The target is a response regulator from Alphaproteobacteria.

Target sequence: MPDEPPLVLVVEDDPFIALDEEALLRAHGWRVLGPAHTVADALALLDQQTPDLALLDVEVGTELVTPVAAALHDQGVPFVLCSSRPPSKVAPLAGAPLVGKPFRRRLLLQELERACPRARSR

Starting minibinder sequence: SAQAEFERKLKKLIILLTRTQKYNNASKKIKKKAWKLYKKDKRAAYKFIKKNFGMTLADVDAEEAAEAQ

Folding the sequences together gives this model.
Amino acid sequence: MPDEPPLVLVVEDDPFIALDEEALLRAHGWRVLGPAHTVADALALLDQQTPDLALLDVEVGTELVTPVAAALHDQGVPFVLCSSRPPSKVAPLAGAPLVGKPFRRRLLLQELERACPRARSR
Amino acid sequence: SAQAEFERKLKKLIILLTRTQKYNNASKKIKKKAWKLYKKDKRAAYKFIKKNFGMTLADVDAEEAAEAQ
């Protein structure tokens, strides 16, 4: 039984979309790490704190989110992708749950809850 | 204050905006300009959003009215 709500790393280069994602997660009672608007900032946050799960844009500025996804995978942290188009089939992005943009609030929360075993189990 | 209420509604307008196809399909240049204006001059950002996306504070008022029901 978790003692506190899930901590979600949010990596999103569009600051307006990040505002919506953060507001949605906090209204749901979850905690937010970040939001990080660059791959470098996301990696720096992961060096200091391990989230329970992550919500990742596939493209962050001119970069793919792949280094962040690799770091999360190495830490055993699940993630959900949020993108306008399908990601590369290269691991670790391949097979990750994906929610299209613009996201529907209920669907995004459903995928995040499904990805986070702490939130599912009783 | 009137300014604080405007800023509250503008933030909510932005959240509603990000959930539209028109915003998500917009060029990165247009999105970046909207953000730069929001940081510098929130009323200019509002005018830019209205002009480029057709959304206004009336859309926030409608959303809030629906939430109250």
């Amino acid at each position: 039984m978790p003692d506190e709500p899930p901590l979600v790393l949010v990596v999103e280069d569009d600051p307006f979309i990040a505002l919506d994602e953060e507001a949605l997660l906090r209204a749901h009672g979850w905690r937010v790490l970040g939001p990080a608007h660059t791959v470098a900032d996301a990696l720096a946050l992961l060096d200091q704190q391990t989230p329970d799960l992550a919500l990742l844009d596939v493209e962050v500025g001119t970069e793919l989110v792949t280094p962040v996804a690799a770091a999360l995978h190495d830490q055993g942290v699940p993630f959900v992708l949020c993108s306008s188009r399908p990601p590369s089939k290269v691991a670790p992005l391949a097979g990750a749950p994906l929610v299209g943009k613009p996201f529907r609030r209920r669907l995004l929360l459903q995928e995040l809850e499904r990805a986070c075993p702490r939130a599912r189990s009783r | 204050s009137a300014q604080a209420e405007f800023e509250r509604k503008l933030k909510k307008l932005i959240i509603l905006l990000t959930r539209t196809q028109k915003y998500n399909n917009a060029s990165k240049k247009i999105k970046k300009k909207a953000w730069k204006l929001y940081k510098k001059d929130k009323r200019a950002a509002y005018k830019f959003i209205k002009k480029n996306f057709g959304m206004t504070l009336a859309d926030v008022d409608a959303e809030e009215a629906a939430e109250a029901q």

All structures and binding changes here come from computational predictions, not from measurements.

## Candidate 1: I15->N

With I15->N in place, the binder is predicted to roughly match the starting design, which remains the template. I15, in helix 1, lies against target D20, whereas asparagine finds no lasting partner. Binder T18 also loses its hydrogen bond to D20, so neither contact seems essential.

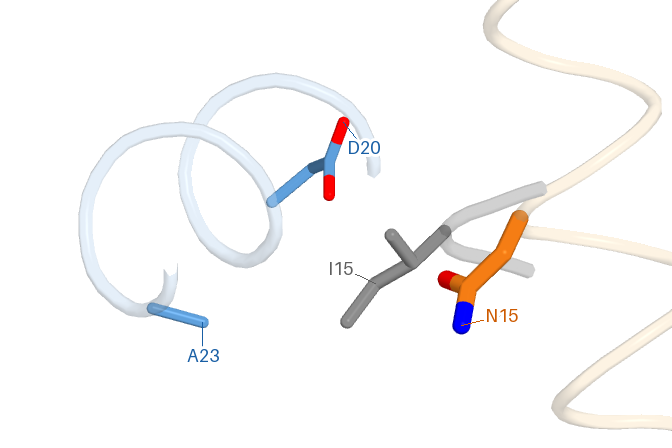
I15->N near target D20 and A23, with the old side chain gray, the new one orange and target residues blue. Throughout, dashed lines are the polar contacts of just the one model drawn; the text counts only contacts that most of the models share.

## Candidate 2: Q21->L

Given Q21->L, the binder will likely bind the target no differently, and the template is unchanged. Both side chains rest against target P102 from helix 2, suggesting that this contact does not need glutamine's amide.

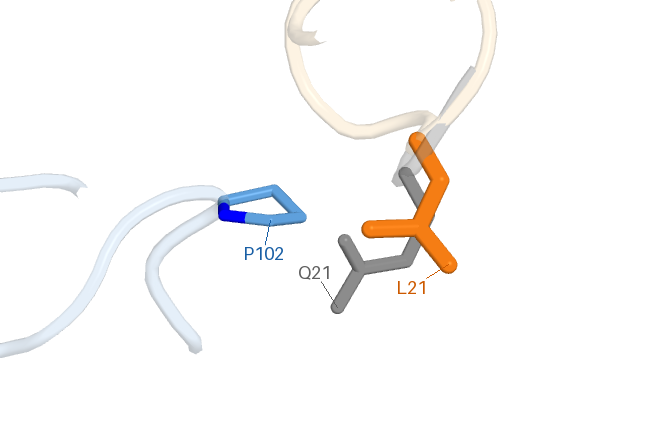
Q21->L beside target P102.

## Candidate 3: K31->P

Engineered into the template, K31->P greatly loosens predicted binding. K31, in helix 3, only grazes target D14, yet the mutant cannot be placed reliably on the target. Proline removes a positive charge and may also distort the helix; this candidate cannot separate the two effects.

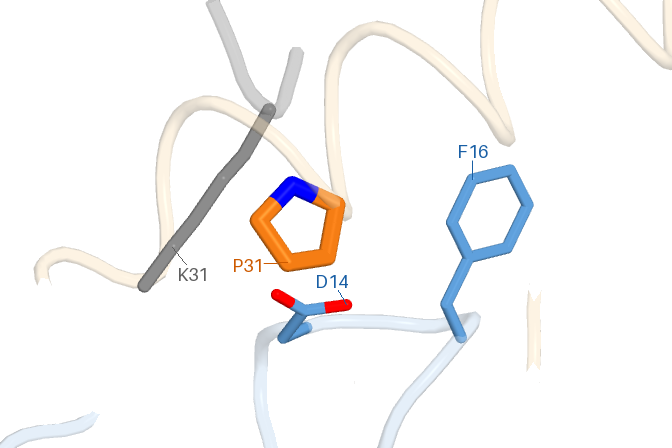
K31->P laid onto the earlier design's pose, with target D14 and F16.

## Candidate 4: Y23->F

Variant Y23->F is predicted to be strongly affinity-lowering. Y23, in helix 2, hydrogen-bonds to target D14 and nestles against D14, F16 and I17. Phenylalanine lacks only the hydroxyl, yet no dependable binding mode emerges, which points to that hydrogen bond as an anchor.

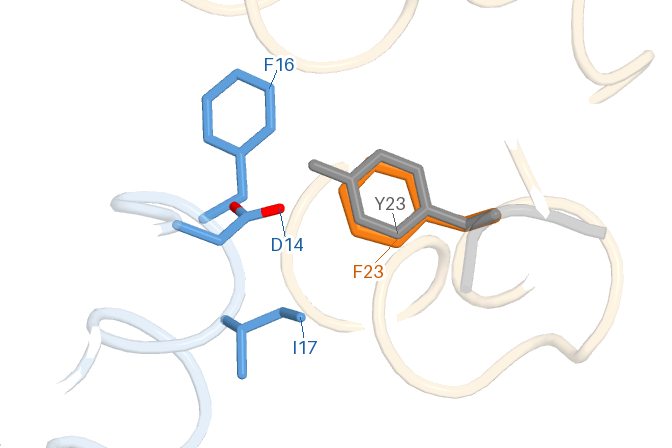
Y23->F with target D14, F16 and I17.

## Candidate 5: Y23->W

With Y23->W in place, the modelled binder underperforms the template. Tryptophan touches the same target residues and still hydrogen-bonds to D14, while binder K31 gains a salt bridge to D14. These contacts do not explain the decline, though the larger ring may fit less well. Keeping a donor may be why it fares better than phenylalanine.

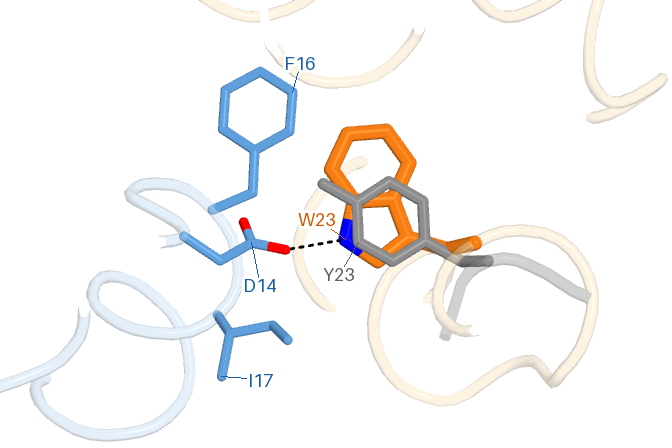
Y23->W with target D14, F16 and I17.

## Candidate 6: A34->M

If the binder is given A34->M, it is expected to bind the target worse. Both residues meet target F16 from helix 3, but with methionine, binder Y23 loses contact with F16 and T18 loses its hydrogen bond to target D20. The longer side chain probably crowds F16.

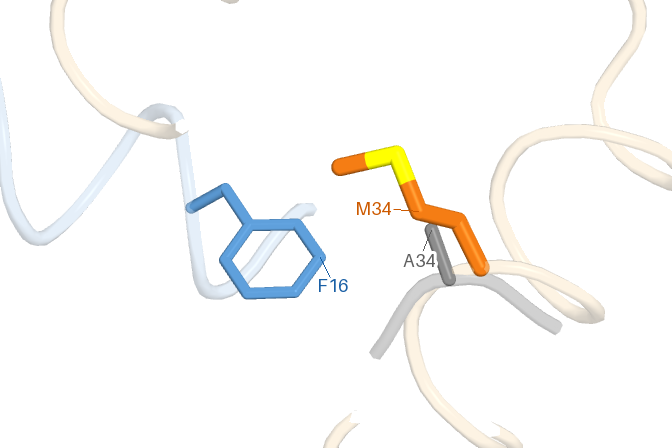
A34->M beside target F16.

## Candidate 7: R19->L

The R19->L mutation loosens computed binding. R19, in helix 1, forms a salt bridge with target D20 and lies along target R105 despite their like charges. Leucine merely brushes target P102 and F103. Losing the salt bridge apparently outweighs any relief from repulsion.

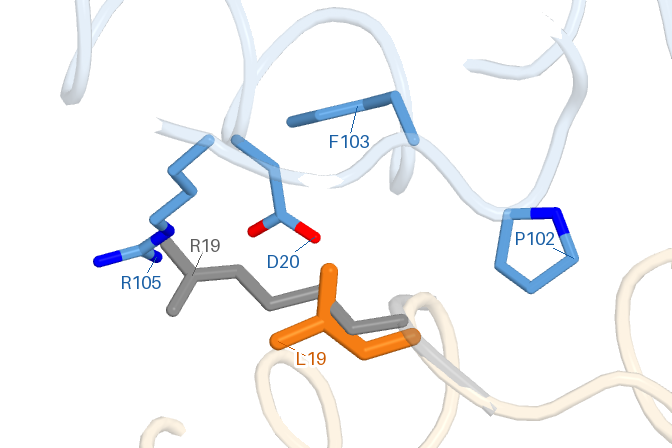
R19->L with target D20, P102, F103 and R105.

## Candidate 8: K31->L

Variant K31->L is predicted to lower affinity sharply. As with proline, lysine's light touch on target D14 gives way to a complex with no trustworthy arrangement. Leucine suits helices, so backbone distortion is an unlikely common cause. Both mutations remove a positive charge near acidic D14, which may matter more than the slight contact suggests.

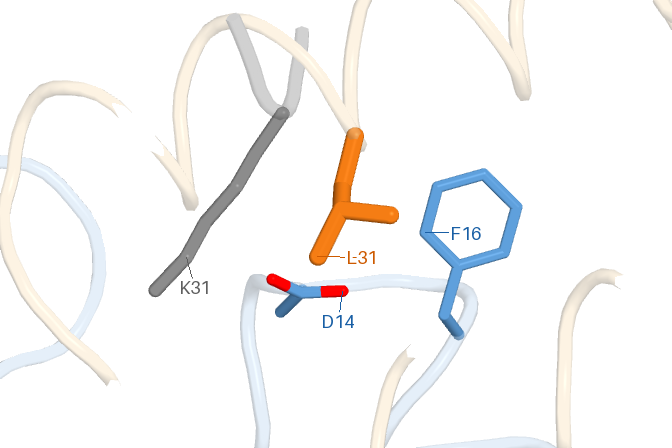
K31->L with target D14 and F16.

## Candidate 9: T18->A

With T18->A in place, the binder is predicted to outbind the template, and it becomes the new template. Alanine, in helix 1, keeps threonine's contacts with target F16 and I17 but gives up the hydrogen bond to D20. Binder I15 now reaches target L19, binder L17 meets F16, and K31 forms a salt bridge with target D14. A smaller residue plausibly lets the surfaces settle closer.

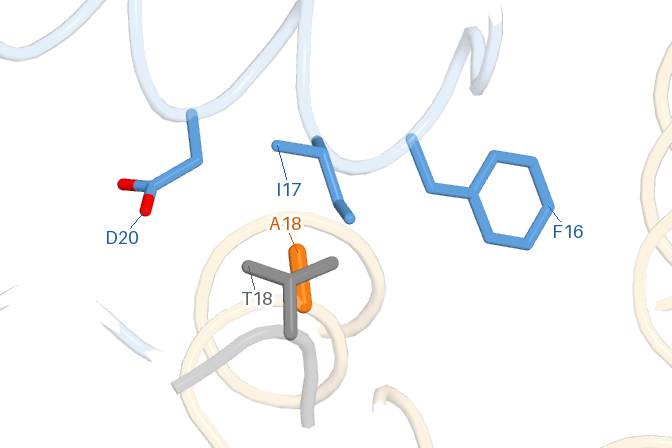
T18->A with target F16, I17 and D20.

## Candidate 10: W35->M

Given W35->M, the binder will likely bind about as well as before, so the template keeps tryptophan. W35, in helix 3, covers target P15 and F16; methionine does the same and also touches D14. A sizeable nonpolar side chain seems sufficient here.

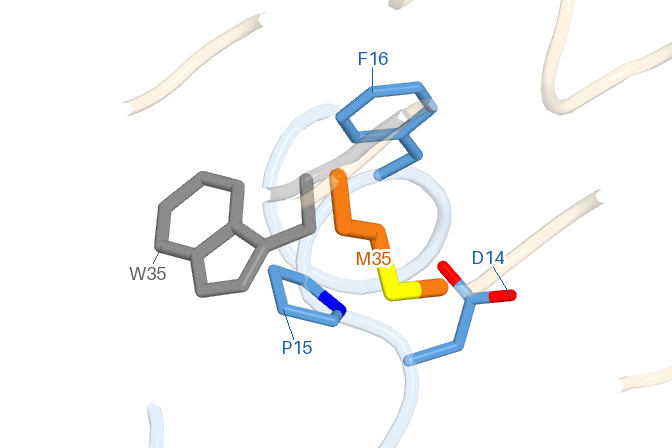
W35->M with target D14, P15 and F16.

## Candidate 11: R19->F

Engineered into the template, R19->F severely loosens predicted binding. Phenylalanine stays against target R105 but loses arginine's salt bridge and packing with D20. Gains elsewhere, between binder K28 and target D13 and between binder W35 and target D14, do not compensate. As with leucine, the missing charge pair is the likely cause.

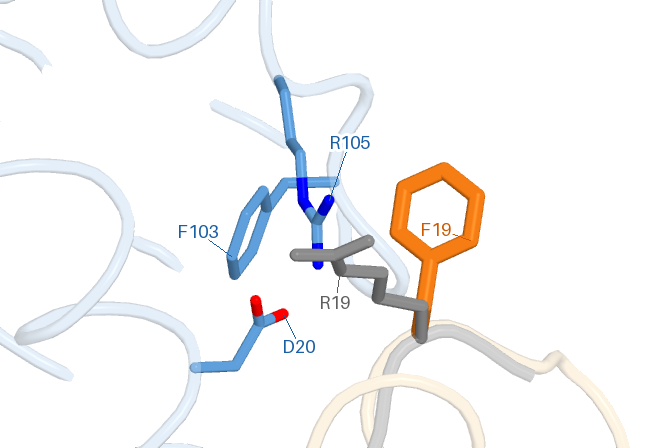
R19->F with target D20, F103 and R105.

## Candidate 12: A34->G

Variant A34->G is predicted to be affinity-enhancing and is carried forward, alongside T18->A, as the template. Glycine has only a faint contact with target F16, where alanine sat against it. Meanwhile binder W35 leans on and hydrogen-bonds to target D14, and K28 pairs with target D13. The same gains accompany R19->F, so they cannot guarantee improvement. Taken with methionine's result, this suggests that F16 needs room, even though glycine usually destabilizes helices.

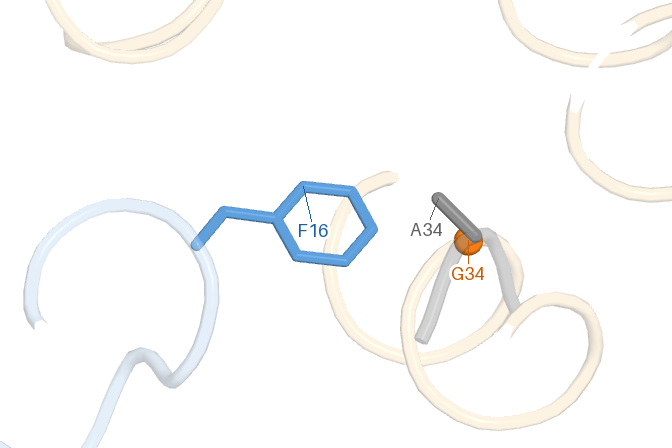
A34->G beside target F16.

## Candidate 13: I14->F

With I14->F in place, the modelled binder falls far short of the template. Phenylalanine, like isoleucine, meets target F16 from helix 1, but binder L17 and Y23 lose their hold on F16, and K31's salt bridge to target D14 disappears. The bulky ring probably pushes the surfaces apart.

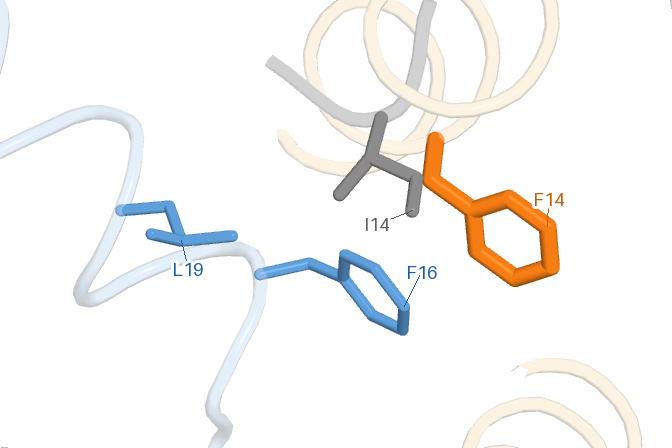
I14->F with target F16 and L19.

## Candidate 14: Y23->F

If the current template is given Y23->F, it is expected to bind far worse. This time the ring stays against target D14, F16 and I17, but its hydrogen bond to D14 is gone. Binder W35 also lets go of D14, and binder L17 of F16. Ring packing alone appears insufficient, even in the improved interface.

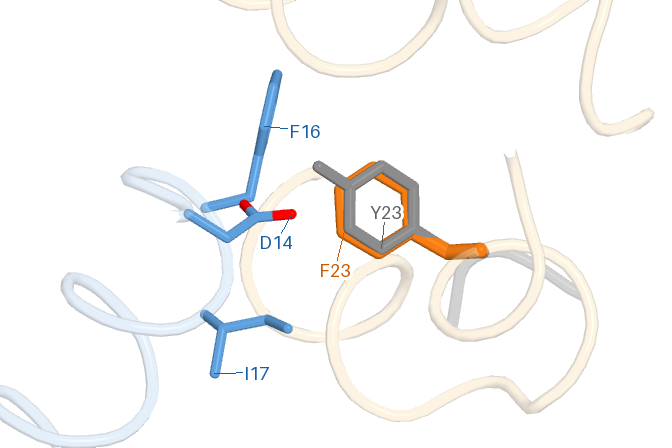
Y23->F with target D14, F16 and I17.

## Candidate 15: A18->R

The A18->R mutation drastically loosens computed binding. Alanine sits against target I17, whereas arginine leaves the binder without a credible placement. Although acidic target D20 is nearby, the site probably has no space for a long, charged side chain, consistent with alanine's advantage over threonine.

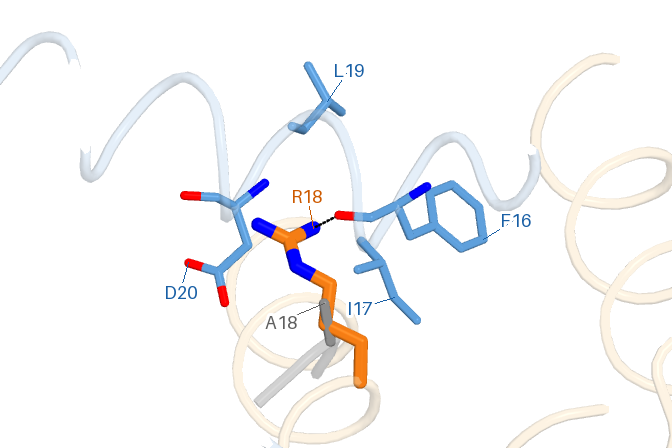
A18->R with target F16, I17, L19 and D20.

## Candidate 16: L17->E

Variant L17->E is predicted to be strongly affinity-lowering. Binder L17, in helix 1, lies against target F16, while glutamate keeps no consistent contact. Binder Y38 also leaves F16, and W35 detaches from target D14. A negative charge likely suits neither the nonpolar ring nor the acidic surface around it.

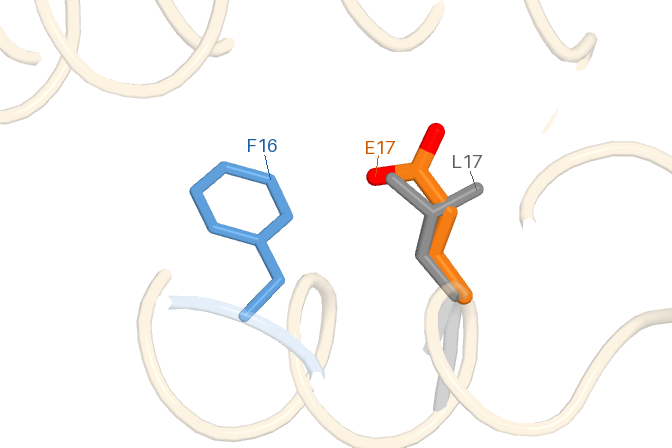
L17->E beside target F16.

## Candidate 17: I14->V

With I14->V in place, the binder is predicted to perform much like the template, which keeps isoleucine. Valine retains the contact with target F16. Set against phenylalanine's result, this suggests that the position accepts a compact aliphatic side chain more readily than added bulk.

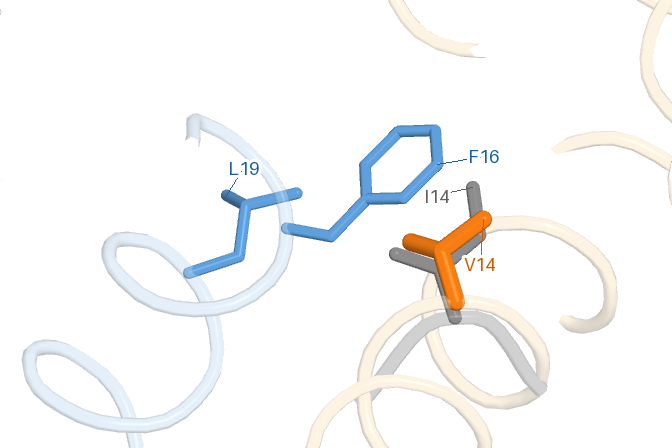
I14->V with target F16 and L19.

## The resulting design

The best design overall carries T18->A and A34->G. It is predicted to bind far better than the starting design, and its interface is modelled with confidence.

Final sequence: SAQAEFERKLKKLIILLARTQKYNNASKKIKKKGWKLYKKDKRAAYKFIKKNFGMTLADVDAEEAAEAQ

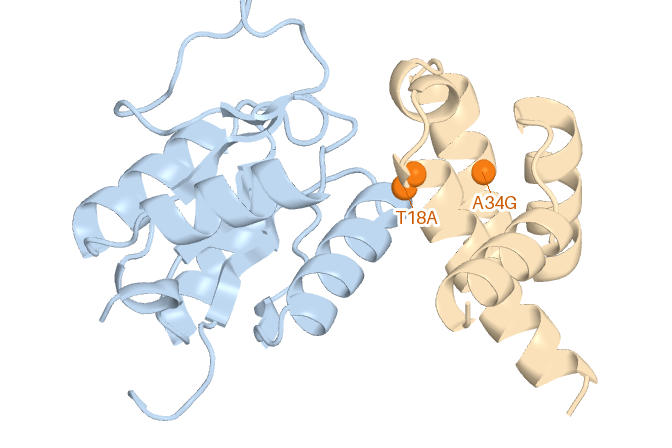
The whole final complex, with the target pale blue, the binder pale orange and the positions changed from the start as orange spheres.

## What this target wants from a binder

The predictions favor a close nonpolar enclosure around target F16, supplied by binder I14, L17, Y23, W35 and Y38. Position 14 takes isoleucine or valine, position 17 favors leucine over glutamate, and position 35 accepted methionine when tested. Binder positions 18 and 34 do best when small, as alanine and glycine, probably because they leave room for target F16 and I17.

They also favor polar partners for the target's aspartates: the Y23 hydroxyl and K31 for D14, and R19 for D20. Binder K28 pairs with target D13, though its importance is untested. Binder positions 15 and 21, the latter facing target P102, each tolerate the one mutation tried.

The changes to avoid, according to the predictions, are added bulk at binder positions 14, 18 and 34, an acidic residue at 17, nonpolar replacements for R19 or K31, and exchanging Y23 for another aromatic, especially one that cannot donate a hydrogen bond.